# Substitutions in a nanobody against a Spirochaetia putative transcriptional regulator

The target was a putative transcriptional regulator from Spirochaetia.

Target sequence: MRSLKNHLDNKLKSKSFKEKFEEEKELVNISIELQSLREKKGLSQSDLAKKAHVTQQQLSKIENGINCNLSTFLKVCHALDLEISIKNRKLSA

Starting nanobody, numbered sequentially along the chain: QVQLVESGGGVVQPGRSLRLSCAASGLTFSISPMGWYRQAPGKQRELVASINGADGSTNYADSVKGRFTISRDNSKNTMYLQMNSLKPEDTAVYYCAKISDFAFIQIRYWGQGTQVTVSS

This is the structural model for those sequences.
């Protein structure tokens, strides 16, 4: 028999799963954009990593959609001449 | 070389027209969202007009609706802003941008800008 606690735990699990899925999807989509721009600029991963003052391993993680620290991400974007702005996030039904 | 280059700016009298161009090199416009922004002295950069890459739908700032028209020629990798009935309030540096719109952030690649001055 489900309790109120079990019901709330199930809702938290569902919300946590949805948020993690959206985060992973966004990381993948961003990684595709950054990799595409690097390639169009004629830069190897090594070249961009040197320009951004990050390790090639850090850049490889970003381009594979793997989570990274914010400072590393911003350095790579700056080296690609990109500007980032934060949107008001909206949850759609 | 990857660049967005604006042209067509200048000094014009109120009521006149200008056509701005944004030519891409190393980038393609085909399905990419693009936009025109402007920045007047002492003000923040604001969106003027945008065009959706996939369906070509457009969006305009209220201050320019009915006067400005954004368009794109994919065969020339060029976006345009037709500016009619110009007012002194339209005086600004105009920038084109390639826009990548994600769920939580927006990433923009900027052009260098072109000056538009509307004065008598």
């Amino acid at each position: 028999m489900r309790s109120l606690k079990n019901h709330l735990d199930n809702k938290l699990k569902s919300k946590s799963f949805k948020e993690k899925f959206e985060e992973e999807k966004e990381l993948v989509n961003i990684s595709i954009e950054l990799q595409s721009l690097r390639e169009k600029k004629g830069l190897s991963q090594s070249d961009l990593a040197k320009k951004a003052h990050v390790t090639q391993q850090q850049l490889s993680k970003i381009e594979n959609g793997i989570n990274c620290n914010l400072s590393t991400f911003l350095k790579v974007c700056h080296a690609l001449d990109l500007e980032i702005s934060i949107k008001n996030r909206k949850l759609s039904a | 070389q990857v660049q967005l280059v604006e042209s067509g700016g200048g000094v014009v009298q109120p009521g006149r027209s200008l056509r701005l161009s944004c030519a891409a090199s190393g980038l393609t416009f085909s399905i990419s969202p693009m936009g025109w922004y402007r920045q007047a002295p002492g003000k923040q950069r604001e969106l003027v007009a945008s065009i959706n890459g996939a369906d070509g739908s457009t969006n305009y700032a209220d201050s320019v609706k009915g006067r400005f028209t954004i368009s794109r020629d994919n065969s020339k990798n060029t976006m345009y802003l037709q500016m009619n009935s110009l007012k002194p309030e339209d005086t600004a540096v105009y920038y084109c941008a390639k826009i990548s719109d994600f769920a939580f952030i927006q990433i923009r690649y900027w052009g260098q800008g072109t000056q538009v001055t509307v004065s008598s």

All structures and binding effects here, however plausible, were computed rather than measured.

Mutant 1. Changing F to W at position 102 and R to N at position 108, both in CDR3, probably left the nanobody binding less tightly, as modelled. F102 had rested against target E26, N29, I30 and E33, while R108 had formed a salt bridge with target E83 and a hydrogen bond to S85. The mutant could not be placed reliably, so the larger ring, the lost charge or both may have been responsible. The starting design remained the template.

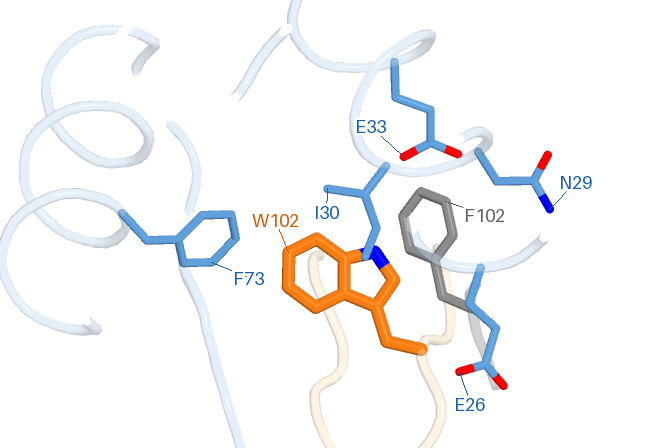
F to W at position 102, with the old side chain in gray, the new one in orange, and target E26, N29, I30, E33 and F73 in blue. Throughout, dashed lines are the polar contacts of just the one model drawn; some don't hold up in repeat predictions, and the text doesn't count them.

Mutant 2. F to H at position 104 in CDR3 was worth a look, because it improved predicted binding. Histidine kept the backbone hydrogen bonds to target E26 and K87, gave up contact with R89, and added a side-chain hydrogen bond to E26. A ring bearing a polar group seemed to suit this acidic helix better than plain phenylalanine. This mutant became the template.

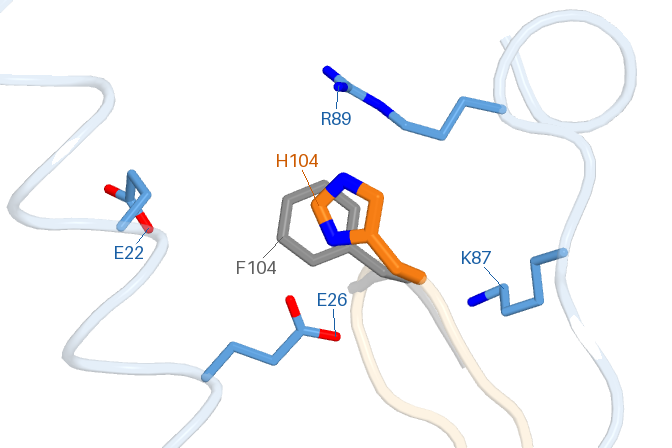
F to H at position 104, beside target E22, E26, K87 and R89.

Mutant 3. When A to R at position 103 and I to L at position 107 went into CDR3, predicted affinity rose. R103 lay against target E22 and E26, bringing positive charge to an acidic patch, although target R89 was also close. L107 kept the contact with target L82 and reached I84 as well, and binder Q106 picked up contact with target K87. Either substitution could have supplied the gain, and both were carried forward.

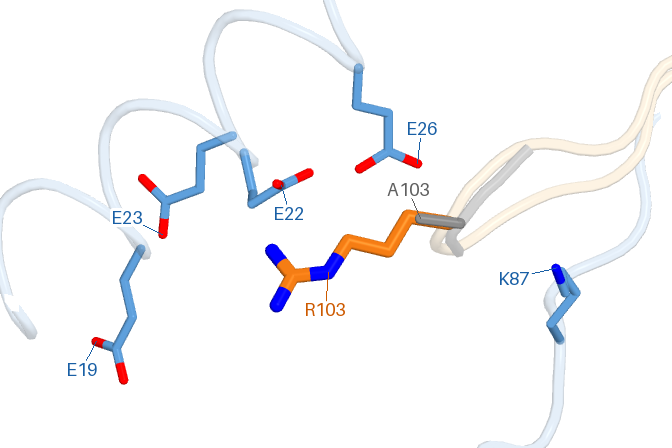
A to R at position 103, with target E19, E22, E23, E26 and K87.

Mutant 4. H to Y at position 104 probably left binding just as tight, going by the prediction. Tyrosine preserved both backbone hydrogen bonds and leaned on target E23 and E26, but lacked histidine's side-chain bond to E26. That bond was apparently dispensable, perhaps offset by the added packing. The template kept H104.

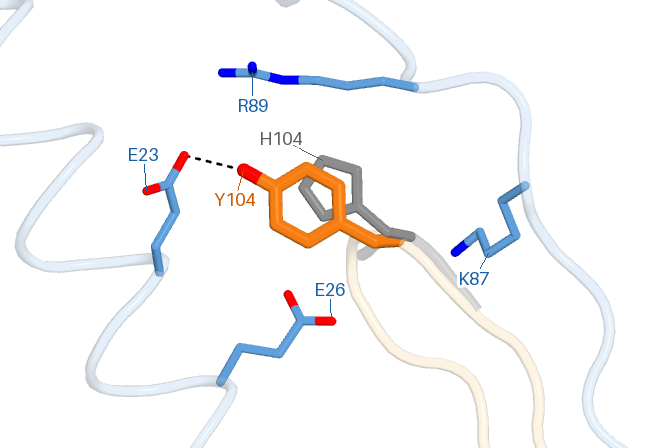
H to Y at position 104, near target E23, E26, K87 and R89.

Mutant 5. Q to H at position 106 in CDR3 deserved a look, because it did not move predicted binding. Both residues paired backbone to backbone with S85 in the target's strand and rested against target K87. Main-chain pairing can accommodate different side chains, which may explain the tolerance. Q106 stayed.

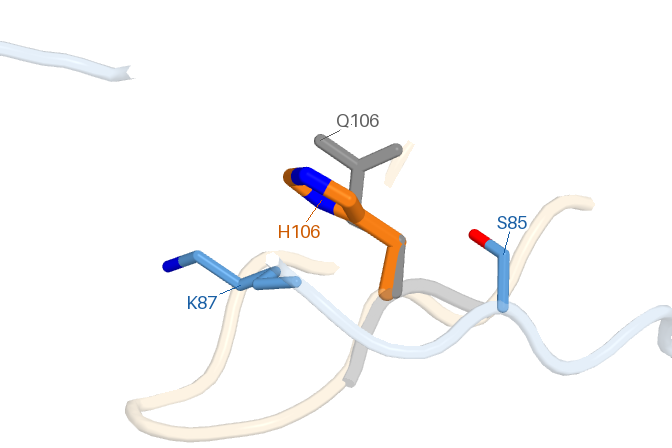
Q to H at position 106, alongside target S85 and K87.

Mutant 6. With R to Q at position 103 and R to E at position 108 in the binder, predicted affinity fell sharply, and no dependable complex emerged. In the template, R103 had faced target E22 and E26, and R108 had paired with target E83. Removing both positive charges and setting a carboxylate beside E83 plausibly turned attraction into repulsion, though the two effects could not be separated. Both arginines were retained.

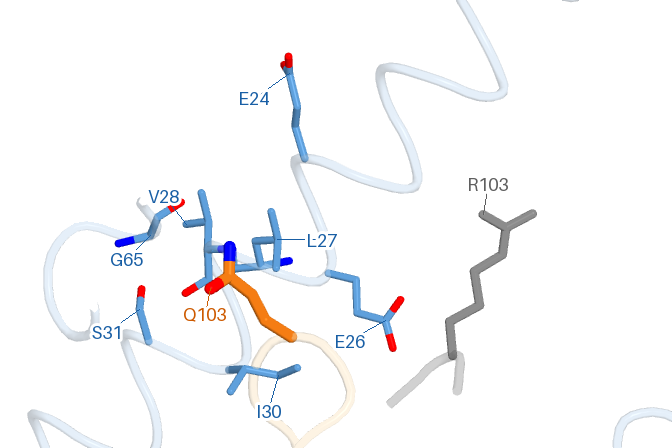
R to Q at position 103, overlaid on the template's pose, with target residues including E24, E26, L27 and I30.

Mutant 7. L to Y at position 27 in CDR1 most likely left the modelled binding as tight as before. Leucine had made no consistent contact, whereas tyrosine reached target K40. Meanwhile, binder Q106 lost its contact with target K87. The exchange brought no net benefit, and the template was unchanged.

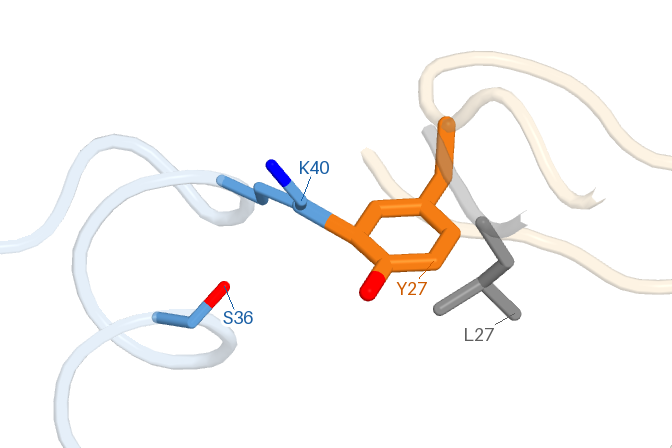
L to Y at position 27, near target S36 and K40.

Mutant 8. The CDR3 pair of K to H at position 98 and L to Y at position 107 merited attention, because it severely impaired predicted binding. K98 had formed a salt bridge with target E33, which a shorter, mostly neutral histidine would struggle to replace. L107 had nestled against target L82 and I84, where tyrosine might not fit. With no trustworthy pose, both explanations were conjecture, and neither substitution was kept.

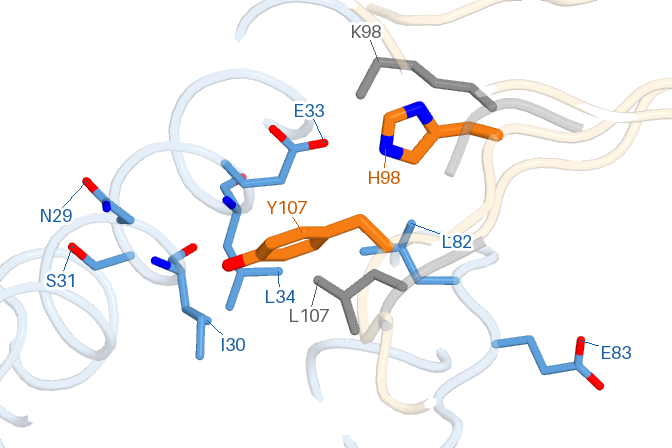
K to H at position 98 and L to Y at position 107, overlaid on the template's pose, with target residues including I30, E33, L34 and L82.

Mutant 9. When L to Y at position 107 went in alone, predicted affinity again fell steeply, and the binding position was uncertain. The hydrophobic site at target L82 and I84 presumably had little room for a large ring with a hydroxyl. This substitution was enough to account for the previous loss, leaving the effect of histidine at binder position 98 unknown. L107 stayed.

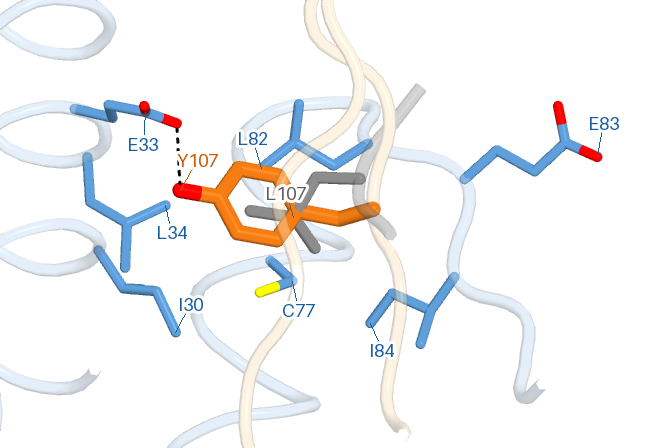
L to Y at position 107, among target I30, L34, C77, L82 and I84.

Mutant 10. F to K at position 102 with H to D at position 104 probably left the nanobody binding far less tightly, by prediction. No convincing arrangement was found. Lysine removed the ring that had covered the target helix from E26 to E33, and aspartate would have put negative charge beside target E26. Either could have been costly, and the template stood.

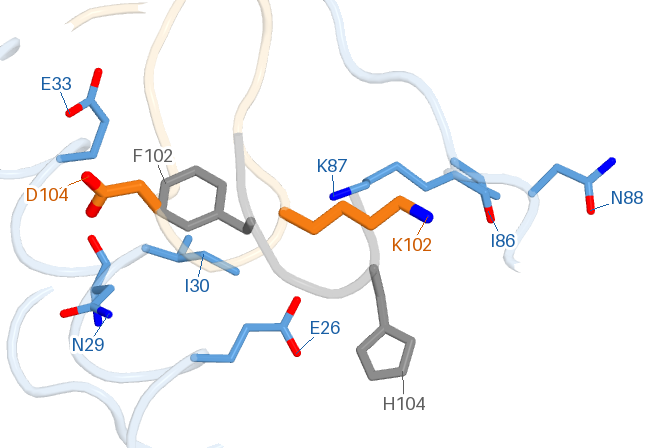
F to K at position 102 and H to D at position 104, overlaid on the template's pose, with target E26, N29, I30, E33 and K87.

Mutant 11. F to L at position 102 was instructive, because it greatly weakened predicted binding. Leucine still touched target E26 and I30 and kept the backbone hydrogen bond to K87, but no longer reached N29 or E33. Elsewhere, binder Q106, L107 and Y109 lost their packing against target K87, L82 and K41, respectively. Hydrophobicity alone seemed insufficient, and the broad phenyl ring may have helped seat the whole loop. F102 was kept.

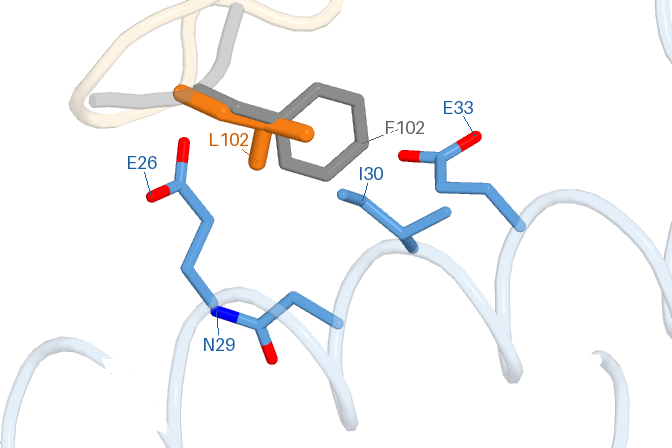
F to L at position 102, with target E26, N29, I30 and E33.

Mutant 12. Once G to D at position 26 was introduced into CDR1, predicted affinity fell. Glycine had made a backbone hydrogen bond to target K40, whereas aspartate only grazed that lysine despite its opposite charge. Binder Y109 traded its contacts with target K41 for new ones with E33, and binder L107 lost touch with target L82. Glycine may have permitted a backbone shape that aspartate could not comfortably adopt. The template kept G26.

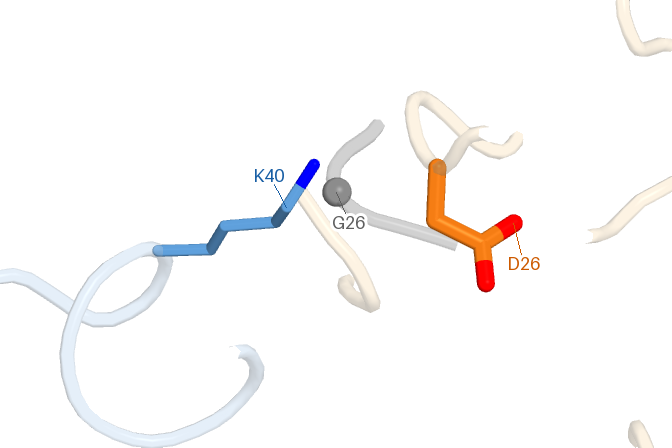
G to D at position 26 beside target K40, with the old binder overlaid on the new pose.

Mutant 13. F to I at position 102 with R to K at position 103 probably made binding much looser in the model, which settled on no reliable pose. Lysine preserved the charge near target E22 and E26, while branched isoleucine could hardly reproduce a flat ring against the target helix. The leucine result made position 102 the likelier cause, but neither substitution was tested alone. Neither was carried forward.

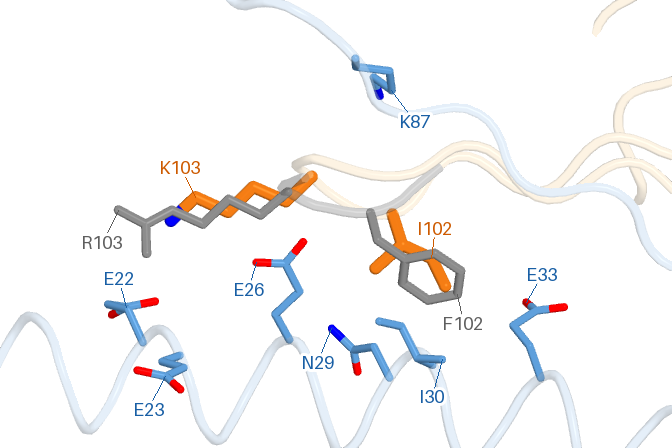
F to I at position 102 and R to K at position 103, with target residues including E22, E26, I30 and E33.

Mutant 14. F to K at position 102 on its own was worth examining, because it badly impaired predicted binding. The nanobody could not be positioned with confidence. A flexible, charged chain was apparently a poor replacement for the ring over target I30, even with target E26 and E33 nearby as possible partners. The template was unchanged.

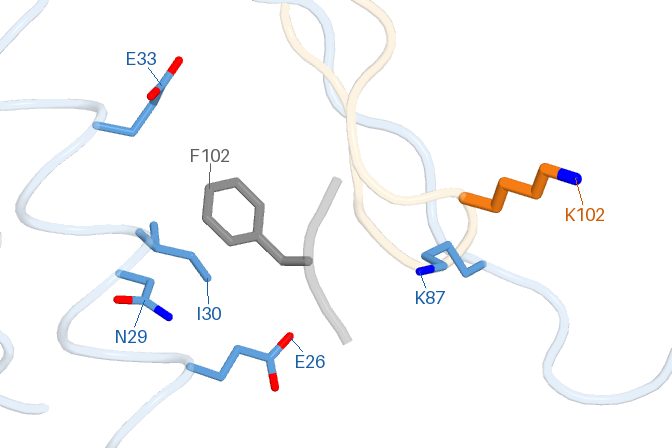
F to K at position 102, overlaid on the template's pose, with target E26, N29, I30, E33 and K87.

Mutant 15. When P to D at position 33 went into the binder's CDR1, predicted affinity rose. Neither proline nor aspartate touched the target consistently, so the contacts did not explain the gain. An indirect effect on loop conformation was possible but unproven. This mutant became the template.

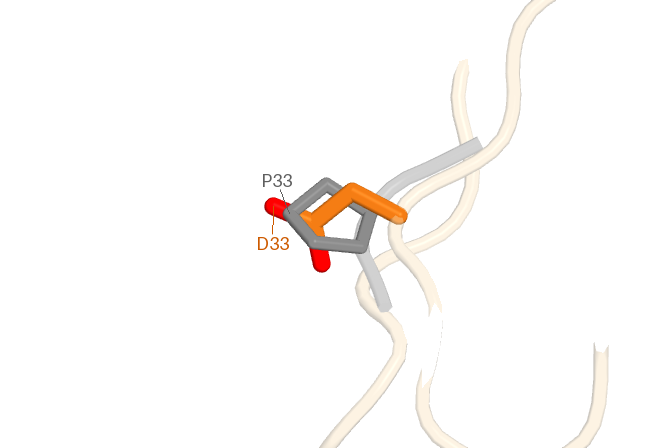
P to D at binder position 33, with no target residue close enough to be drawn.

Mutant 16. L to N at position 107 probably left the nanobody binding far more weakly, as computed, and gave no credible pose. Asparagine, close to leucine in size, would have brought a polar amide against target L82 and I84. Together with the tyrosine result, this suggested a site that needed both modest bulk and a nonpolar surface. L107 was retained.

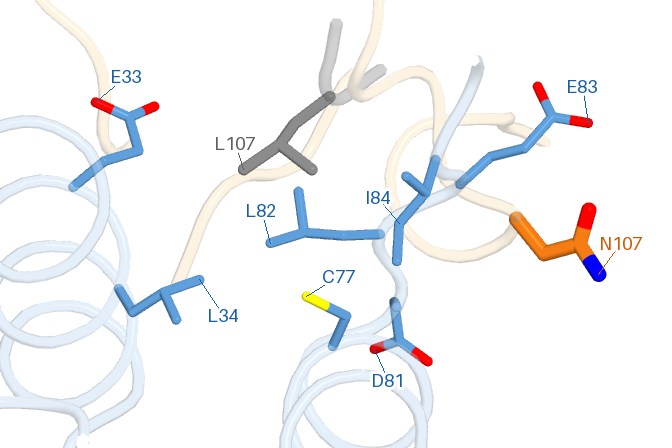
L to N at position 107, overlaid on the template's pose, among target L34, C77, L82 and I84.

Mutant 17. F to L at position 102, now on the template carrying D33, bore a second look, because it again greatly impaired predicted binding. Leucine kept the backbone hydrogen bond to target K87, but its packing shrank to target I30. Binder Q106 and L107 again lost their contacts with target K87 and L82. The preference for phenylalanine thus held in both backgrounds, and F102 stayed.

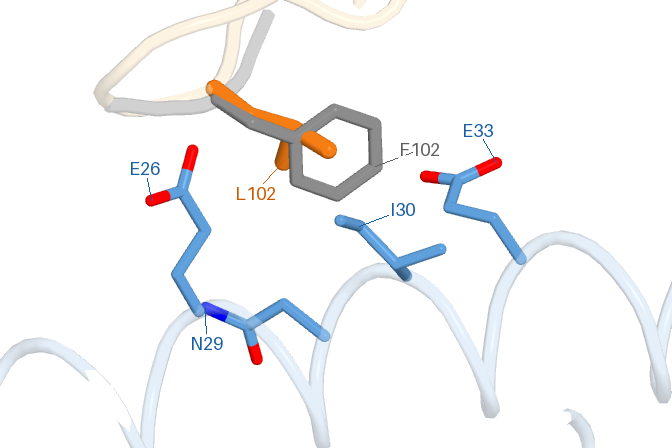
F to L at position 102, beside target E26, N29, I30 and E33.

Mutant 18. When S to N at position 100 went into CDR3, predicted affinity held. Asparagine stayed against target E33 without serine's hydrogen bond, and binder Q106 lost contact with target K87. Neither interaction appeared essential, and the template kept S100.

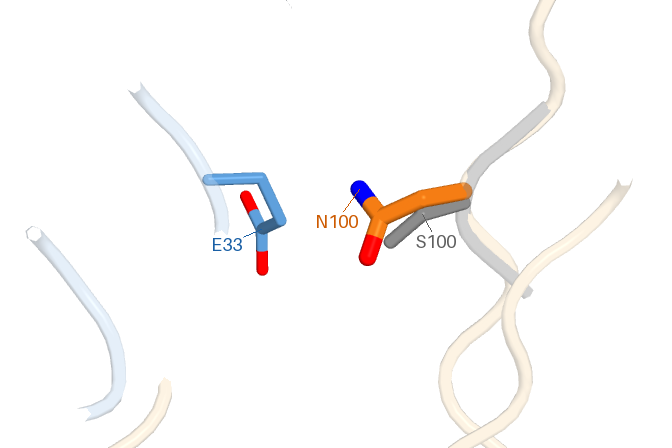
S to N at position 100, next to target E33.

The best design overall was mutant 15, which was predicted to bind far better than the start, with a confidently modelled interface. It combined P to D at position 33, A to R at position 103, F to H at position 104 and I to L at position 107.

Final nanobody: QVQLVESGGGVVQPGRSLRLSCAASGLTFSISDMGWYRQAPGKQRELVASINGADGSTNYADSVKGRFTISRDNSKNTMYLQMNSLKPEDTAVYYCAKISDFRHIQLRYWGQGTQVTVSS

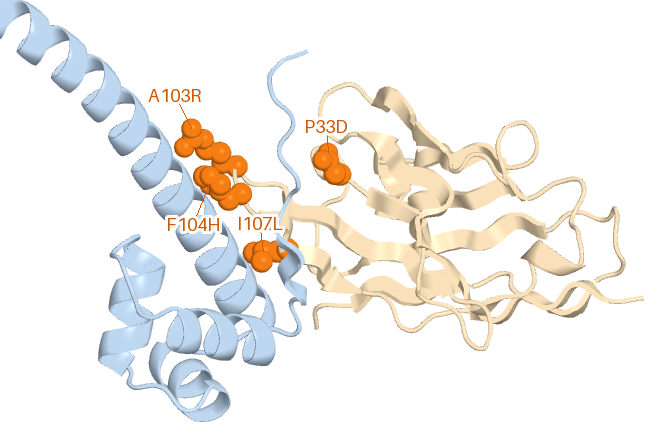
The whole final complex, with the target in pale blue, the binder in pale orange and the side chains that differ from the start as orange spheres.

The predictions favored a CDR3 that paired its backbone with target E83, S85 and K87 while laying nonpolar side chains against the neighbouring helix and strand. That meant phenylalanine at binder position 102 and a medium-sized aliphatic residue such as leucine at 107. Between them, binder I105, which was never varied, touched target I30, F73 and I84.

Around this core, the favored design matched the target's charges. Binder R103 formed a salt bridge with target E19, as did binder K98 with target E33, binder R108 with target E83 and binder D101 with target K87, although none was tested in isolation. In the binder, position 104 did best with a polar ring, histidine or tyrosine, and CDR1 with G26 and D33, while positions 27, 100 and 106 each tolerated the one alternative tried. The predictions argued against replacing the phenyl ring at 102, putting a bulky or polar residue at 107, introducing aspartate at 26, or removing the positive charge at 103 while reversing it at 108.